# A nanobody against the DUF7344 domain-containing protein of unclassified Halobacteriales

Target sequence: MSSSGESADHSTVPEEVVADLLDSRRRCHLLAQLAASDGEALVEDLVAAVGAAEQNCGPSELDESTLGEVREEVFERHVPKLTATGVVEYDSMLDRLQLETPEVASRAAEELTDSGGNEVSQKQ

Starting nanobody sequence: QVQLQESGGGLVQTGGSLRLSCKASGRFSEFFLMAWSRQAPGKQREFVASIALIGGRTYYSGSVKGRFTVSRDNAKETVYLQMNDLKPEDSAVYYCAAFFVLDQNFDDPDSLYWGRGTQVTVSS

Modelled complex:
Amino acid sequence: MSSSGESADHSTVPEEVVADLLDSRRRCHLLAQLAASDGEALVEDLVAAVGAAEQNCGPSELDESTLGEVREEVFERHVPKLTATGVVEYDSMLDRLQLETPEVASRAAEELTDSGGNEVSQKQ
Amino acid sequence: QVQLQESGGGLVQTGGSLRLSCKASGRFSEFFLMAWSRQAPGKQREFVASIALIGGRTYYSGSVKGRFTVSRDNAKETVYLQMNDLKPEDSAVYYCAAFFVLDQNFDDPDSLYWGRGTQVTVSS
Repeated sequence: MSSSGESADHSTVPEEVVADLLDSRRRCHLLAQLAASDGEALVEDLVAAVGAAEQNCGPSELDESTLGEVREEVFERHVPKLTATGVVEYDSMLDRLQLETPEVASRAAEELTDSGGNEVSQKQ
Repeated sequence: QVQLQESGGGLVQTGGSLRLSCKASGRFSEFFLMAWSRQAPGKQREFVASIALIGGRTYYSGSVKGRFTVSRDNAKETVYLQMNDLKPEDSAVYYCAAFFVLDQNFDDPDSLYWGRGTQVTVSS
């Protein structure tokens, strides 16, 4: 019996969907930065944090064209996927994202850590 | 090779109802999720509701939860948005979107398709 009717579990995003969401390094940065901000952040701050993380620099070192590119991709591709899957919620009054599934963001942070350390071992 | 066509928009008074339709053509059996988003003048496009095409799980933004209902008719390759208790702040162009997971591992624009939109105007 029992199949435990957990079909409505809001924290259970299907694994294929999670794999797709985590297949973009930029989307992983977005999720990780959102989690680091206690699950809520302004989109503009996230765009700057993502760009800085990708360039290994401070946000004040980013030029306008890099910020514009990150912002465009975030709004055209990442926010739509993340909101439609229930992983984040977007508040258009405040231009703010809110993390709804912390476990997905934890996995995103793990993806960044795993791939970020591979450069030296590849050469060997 | 995917086309999405929204219909059902129009002018309605506060407290009224509308039903939007989104007919998909091409590759419908390959979508995992279809969604509605909206964009008011001067604002970013924001998520409204989505439905998984297998299993039927739905997601709603907080601003529409309890008032809007997304549903599907897979045989007609159509997703609907029933909008009740409409308010002036619901005025926007409503866009249908379709998401593929089958082409995973690509952060590819072709994995997310948008329709042309249909205007909804809620008068006071």

None of this has been tested at the bench: the structures are computed, and each effect is called from how a structure prediction model rates the interface, so whether any of these designs really binds is unknown.

## CDR1 and the far end of CDR3

The first variant carries F to W at position 32 and L to R at position 33, both in CDR1. Binding to the target after this pair is predicted to be unchanged, tentatively. In the parent sequence, binder F32 lies against target V17 and binder L33 against target A84, both on helices. W32 keeps V17 and also reaches target T85, while R33 still rests on A84. Both side chains hold their old partners, which probably explains the level result. The parent sequence stays as it was.

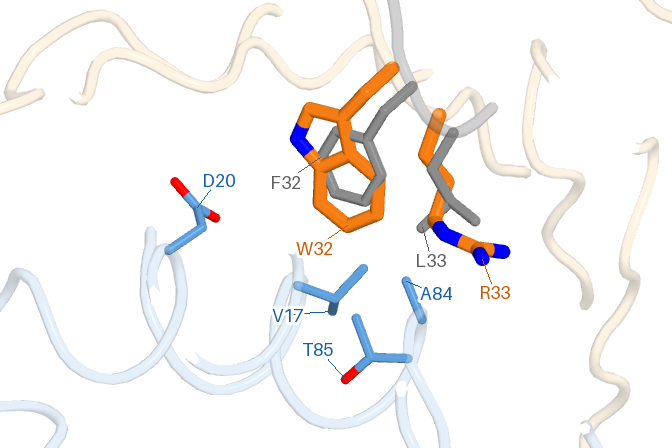
Close-up of F32W and L33R, with the old side chains in gray, the new ones in orange, and target residues V17, D20, A84 and T85 in blue. These views use one predicted model apiece and draw its polar contacts as dashes; the text goes by what most predictions agree on, which may be fewer bonds.

The next variant moves to CDR3, with L to D at position 102 and L to I at position 112. If we introduce both, what the model leads us to expect is tighter binding, by a clear margin. Residue 102 has no lasting contact with the target before or after. At 112, leucine only grazes target E76, R77 and P80, whereas isoleucine settles against R77. Binder R57 loses its hydrogen bond to the backbone of target T12. The firmer contact at 112 may contribute, but the two substitutions were not separated, and the contacts show no role for D102. Both are carried forward into the new parent sequence.

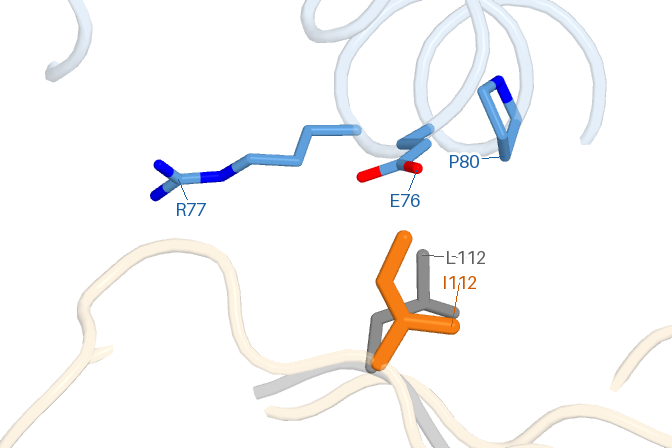
Close-up of L112I beside target residues E76, R77 and P80.

## CDR2 beside A84

Now S to N at position 50, in CDR2, with D to S at position 103, in CDR3. In this double mutant, target binding is predicted to be greatly diminished. In the parent sequence, the S50 side chain hydrogen-bonds to the backbone of target A84 and also rests against that residue. D103 has no lasting contact. The model finds no trustworthy placement for the variant, so its new contacts cannot be read. Asparagine is larger than serine, and may fit poorly where S50 sits so close to A84, though the substitution at 103 came along with it. Neither is kept.

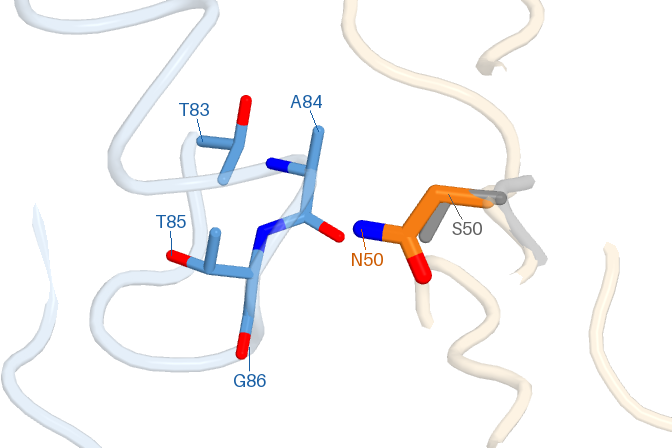
Close-up of S50N, with the variant laid onto the earlier design's pose, near target residues T83, A84, T85 and G86.

Position 50 changes again, S to T, together with Y to F at 59 in CDR2, and F to I at 106 and D to G at 110 in CDR3. Once these four are introduced, the predicted interaction between binder and target weakens severely. The parent's S50 has its A84 contacts, Y59 lies on target T85 and G86, and D110 forms salt bridges with target R27, R77 and K81. F106 does nothing steady. Glycine has no charge to offer those three basic residues, which is one likely cost, but the docking is too uncertain to show which change matters most. The parent sequence is retained.

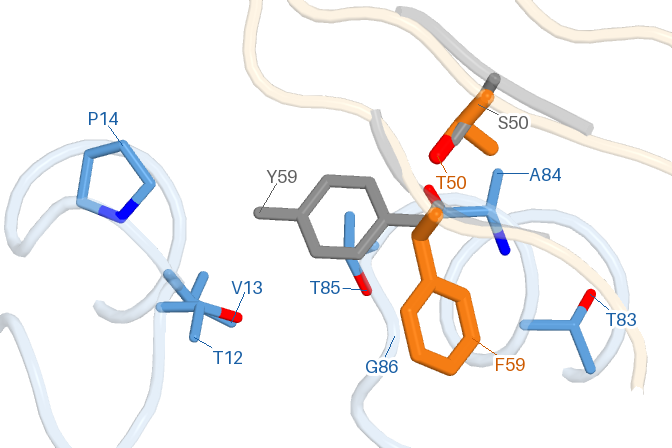
Close-up of Y59F and S50T, with the variant laid onto the earlier design's pose, near target residues T12, V13, P14, T83, A84, T85 and G86.

## The CDR1 and CDR3 surface over P80 and A84

This variant has A to F at position 35, at the end of CDR1, and D to Q at position 107, in CDR3. Binding after the two substitutions is predicted to be about the same, tentatively. A35 only brushes target A84; F35 lies firmly against it. In exchange, binder F99 lets go of A84 and binder D110 no longer rests on R77. Residue 107 has no steady contact in either form. The new aromatic contact is probably offset by those losses. The parent sequence is unchanged.

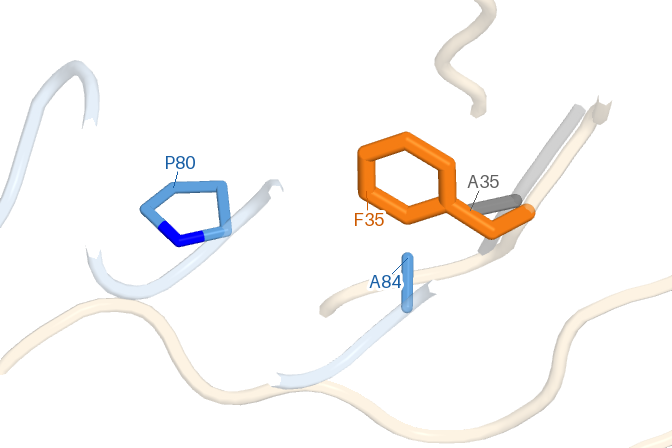
Close-up of A35F beside target residues P80 and A84.

Next come L to V at position 33, in CDR1, and F to N at position 99, near the start of CDR3. If we introduce them together, what we should see, according to the model, is much looser binding. In the parent sequence, L33 covers target A84 and T85, and F99 lies across target P80, K81 and A84. No dependable docking emerges for the variant. Asparagine is polar and lacks the aromatic ring, so it is poorly suited to replacing F99 over P80 and A84; valine is merely a smaller greasy residue. That makes N99 the likelier problem, but the pair was not split. Neither goes forward.

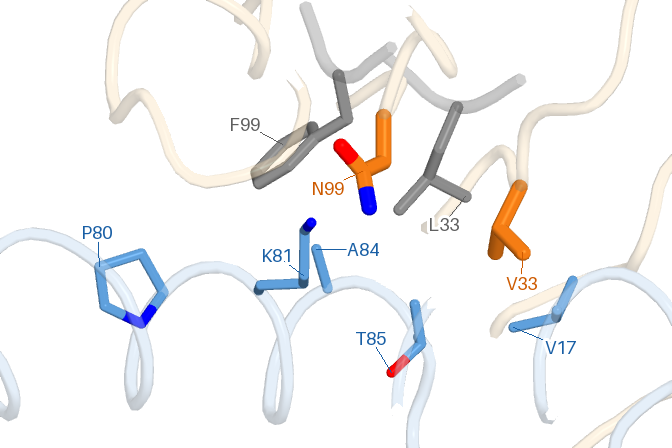
Close-up of F99N and L33V near target residues V17, P80, K81, A84 and T85.

## CDR3 between D20 and R77

Two CDR3 positions change here: F to S at position 100 and I to F at position 112. For this mutant, target binding is predicted to be diminished, plainly but not drastically. F100 just grazes target D20, and S100 grazes both D20 and K81. At 112, isoleucine's contact with R77 is gone, and phenylalanine has only a light touch on E76. The bulkier ring may not fit where isoleucine did, although S100 could also contribute. The parent sequence keeps F100 and I112.

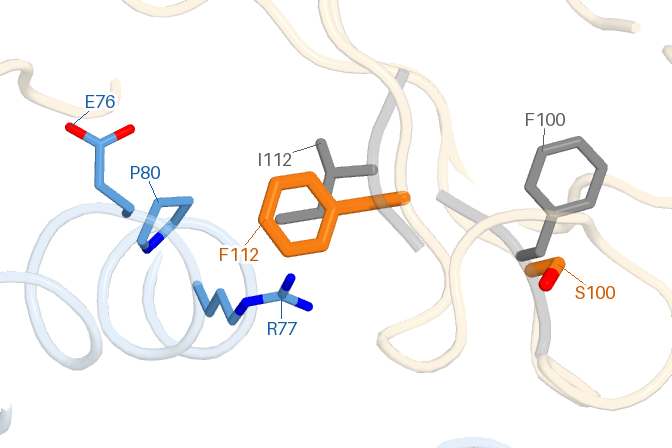
Close-up of I112F and F100S near target residues E76, R77 and P80.

Four CDR3 substitutions follow: F to Q at 100, D to Q at 102, Q to T at 104 and I to Y at 112. Once they are in place, the interaction is predicted to weaken severely. Beforehand, I112 rests on target R77 and F100 brushes D20, while 102 and 104 have no steady partner. The model offers no reliable pose afterwards. Losing the compact, greasy I112 is a plausible part of the cost, but the contacts cannot apportion blame among four changes. All four are dropped.

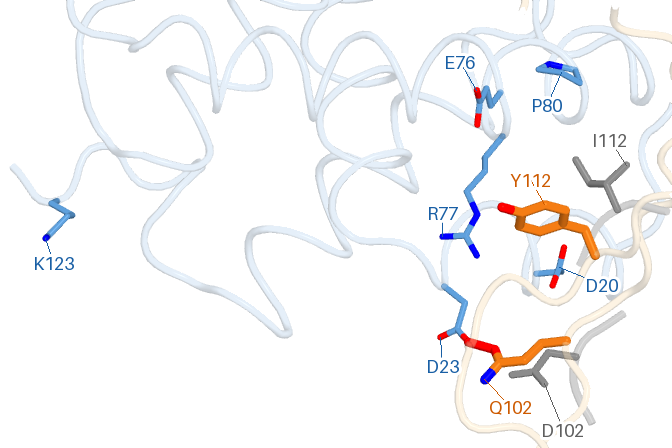
Close-up of I112Y and D102Q near target residues D20, D23, E76, R77, P80 and K123.

The following variant spans all three loops: L to K at position 33, Y to L at 59, F to L at 99 and D to S at 107. Binding after these changes is predicted to be sharply reduced. The parent's L33 covers target A84 and T85, Y59 covers T85 and G86, and F99 covers P80, K81 and A84; D107 is idle. Again no credible pose remains to compare. Two aromatic contact residues disappear at once, which may well account for much of the drop, but none of the four is isolated. The parent sequence stands.

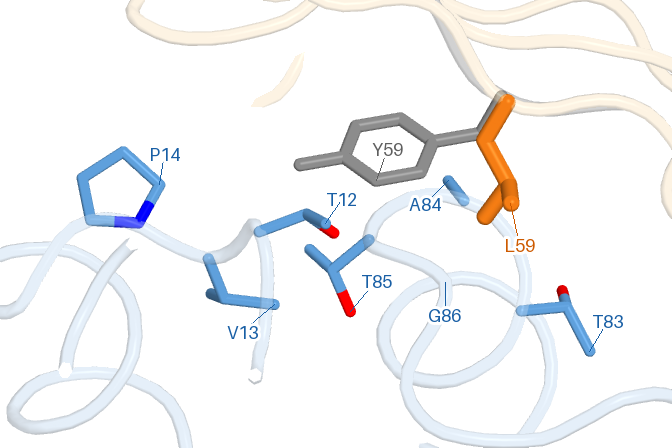
Close-up of Y59L, with the variant laid onto the earlier design's pose, near target residues T12, V13, P14, T83, A84, T85 and G86.

## The helix running from E16 to D23

Here F becomes L at position 32 in CDR1, A becomes I at 52 and I becomes S at 54 in CDR2, and D becomes S at 103 in CDR3. If we introduce all four, what the model predicts is far tighter binding. Binder L32 now leans on target D20 instead of V17, and I52, where alanine had no steady contact, takes up V17. S54 gains a hydrogen bond to target E16, and S103 brushes D20 and D23. Elsewhere, Q44 bonds to Y90, R57 bonds to the backbone of T12, and the backbone of F100 bonds to K81. Greasy I52 suits V17 and polar S54 suits E16, a likely source of the gain, though the four arrive together. All are carried forward.

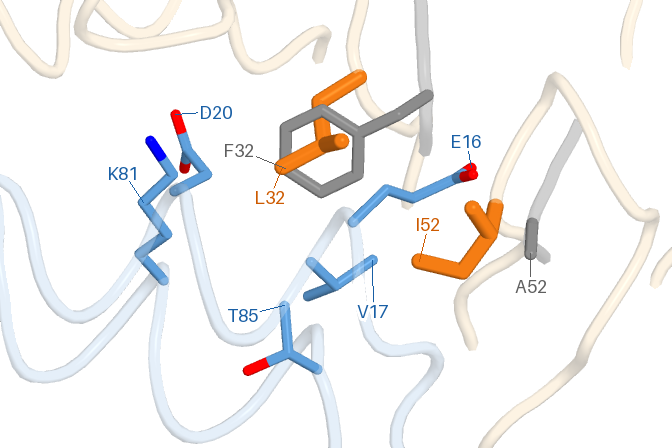
Close-up of F32L and A52I near target residues E16, V17, D20, K81 and T85.

Against this new parent sequence come Y to D at 59 in CDR2, and S to D at 103, D to L at 110 and I to M at 112 in CDR3. In this mutant, target binding is predicted to be greatly diminished. Y59 had covered H10, T12, T85 and G86 and hydrogen-bonded to the backbone of T12; D59 only grazes T83, T85 and G86. L110 gives up salt bridges with R27 and K81, though it rests on L21 and K81. M112 still contacts P80 and adds K81. The pose shifts, and D108 picks up R27. Losing the broad tyrosine contact is a reasonable suspect, not a proven one. Nothing is kept.

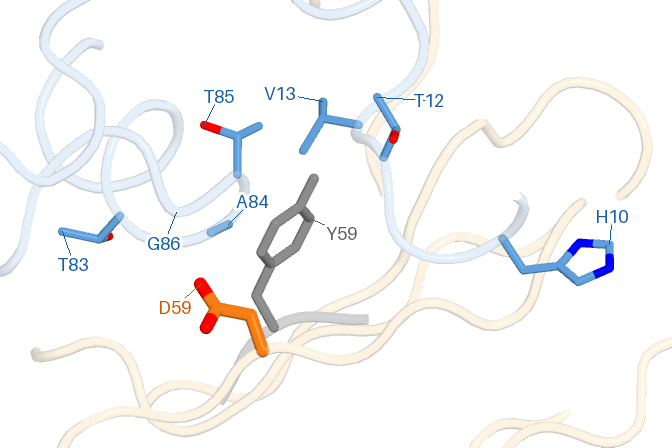
Close-up of Y59D near target residues H10, T12, V13, T83, A84, T85 and G86.

## CDR3 facing the basic residues R27, R77 and K81

Two CDR3 substitutions come next: F to L at position 100 and S to D at position 111. Once both are introduced, the interaction between this binder and the target is predicted to strengthen, by a clear margin. The backbone hydrogen bond from residue 100 to target K81 survives the change of side chain. At 111, serine barely met target R77, while aspartate forms a salt bridge with it. Binder L32 also regains V17. The opposite charges at 111 and R77 offer the simplest explanation, but F100L was not tested apart from it. Both enter the parent sequence.

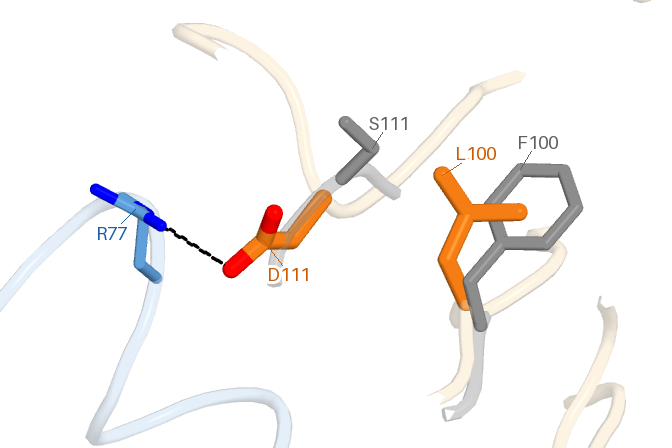
Close-up of F100L and S111D near target residue R77.

Four more CDR3 changes: F to W at position 99, L to P at 100, D to Y at 102 and I to V at 112. Binding after them is predicted to be reduced, tentatively. W99 keeps all of F99's partners, P80, K81 and A84. P100 loses the backbone hydrogen bond to K81. Y102 loses a backbone hydrogen bond to D20 and salt bridges with R27 and K81, and V112 no longer meets R77 and P80. The pose shifts, letting D108 pair with R77 and D110 with R27. Tyrosine cannot replace aspartate's negative charge, so 102 is a likely contributor among several. The parent sequence remains.

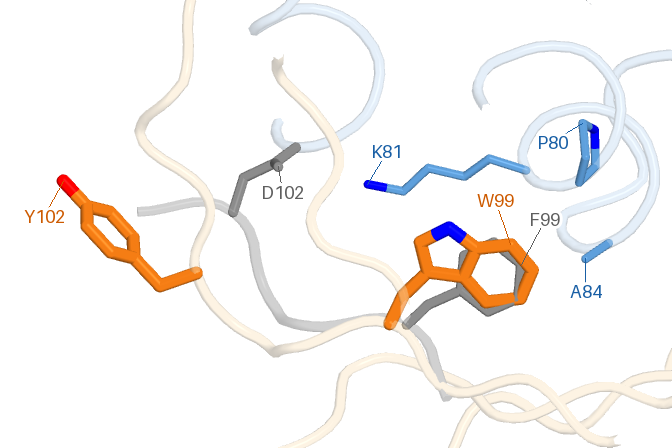
Close-up of D102Y and F99W, with the old binder laid onto the new pose, near target residues P80, K81 and A84.

## CDR2 over D9, T12 and P14

This variant joins R to V at position 57, at the end of CDR2, with V to P at position 101, in CDR3. If we introduce the pair, what we should see is steady binding, as far as the model can tell. The R57 side chain hydrogen-bonds to the backbone of target D9 and T12 and rests on P14. V57 keeps only P14. P101 brushes D20, as valine did, and K81 as well. The greasy contact with P14 may be enough to hold this edge. The parent sequence is not replaced.

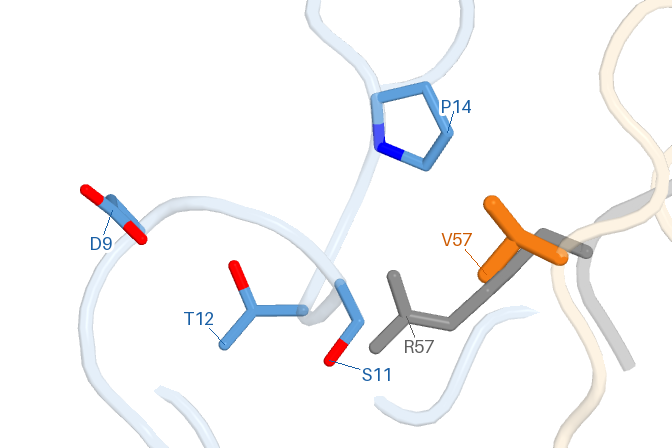
Close-up of R57V near target residues D9, S11, T12 and P14.

R to V at position 57 returns, now with L to S at 53 in CDR2, and L to I at 100 and D to E at 110 in CDR3. For this mutant, target binding is predicted to be diminished, to a plain degree. V57 again keeps P14 and loses D9 and T12. I100 retains the backbone bond to K81, neither 53 nor 110 has a steady contact in either form, and D111 even gains a salt bridge with K81. Since V57 also appeared in the level variant before this one, it is unlikely to be the whole story, and the contacts do not reveal the rest. None of the four is adopted.

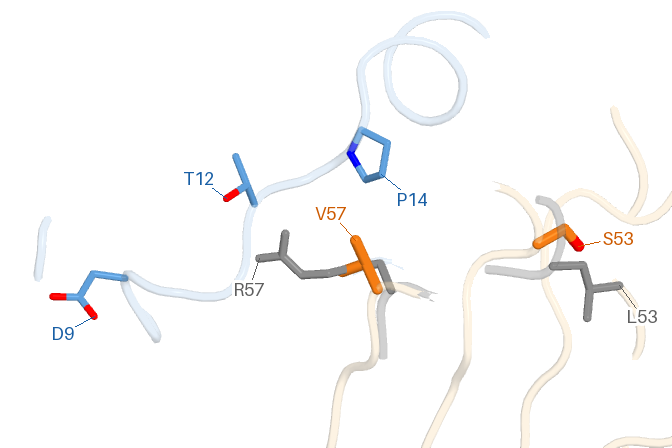
Close-up of R57V and L53S near target residues D9, T12 and P14.

The next variant pairs L to K at position 32, in CDR1, with V to Y at position 101, in CDR3. Once these are introduced, the interaction is predicted to persist essentially unaltered. L32 rested on V17 and D20; K32 only grazes E16 and V17. Y101 brushes E16 and D20. As the pose shifts, I52 loses V17 and S54 loses E16, while E46 gains Y90 and a hydrogen bond to S92. These gains and losses probably offset one another. The parent sequence stays in place.

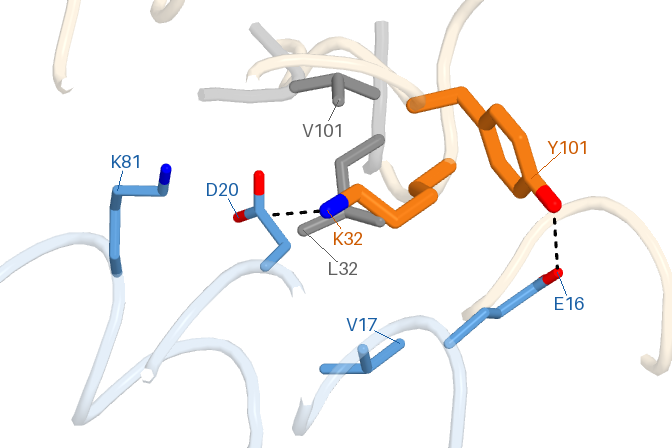
Close-up of V101Y and L32K near target residues E16, V17, D20 and K81.

## The best design and what this target wants

The overall best is therefore the parent sequence set by F100L and S111D, which also carries L102D, L112I, F32L, A52I, I54S and D103S. Its predicted binding is far better than the start's.

Best design sequence: QVQLQESGGGLVQTGGSLRLSCKASGRFSEFLLMAWSRQAPGKQREFVASIILSGGRTYYSGSVKGRFTVSRDNAKETVYLQMNDLKPEDSAVYYCAAFLVDSQNFDDPDDIYWGRGTQVTVSS

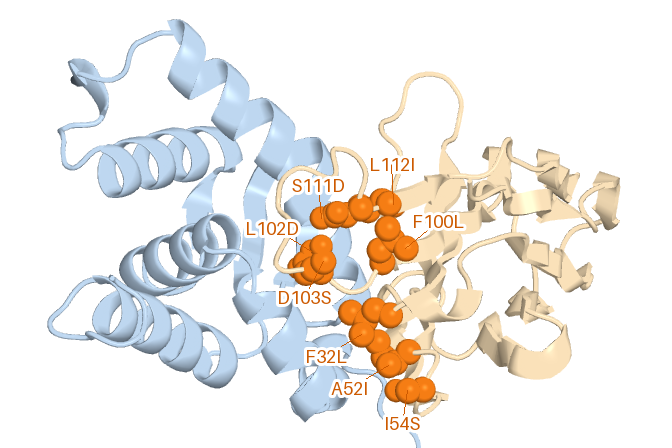
The whole final complex, with the target in pale blue, the binder in pale orange, and the side chains that differ from the start shown as orange spheres.

The predictions favor a greasy patch bordered by charge. F99 is modelled across P80, K81 and A84, and Y59 across H10, T85 and G86. Every variant that replaced either residue fared worse, even when W99 kept the same partners, so these aromatics are best left alone, although none was tested singly. S50 deserves the same care: both larger replacements came with a collapse. S103, which accompanied N50, later sat in a much improved design, and this turns suspicion toward N50.

Toward the helix with E16, V17 and D20, the predictions favor greasy I52 and polar S54, within the group that brought the largest gain. Position 32 looks tolerant, since tryptophan and lysine each left binding level.

In CDR3, acids suit the basic R27, R77 and K81. D102 and D111 both arrived in improved variants, and replacing D102 with glutamine or tyrosine accompanied losses. Isoleucine is the favored choice at 112: phenylalanine, tyrosine, methionine and valine all appeared in weaker variants, always with other changes. Position 101 seems forgiving, and R57 may be replaceable by valine.

What to avoid, then, is trading away the aromatics at 59 and 99, enlarging S50, or stripping acids from CDR3, with the caution that most of these lessons rest on substitutions made together.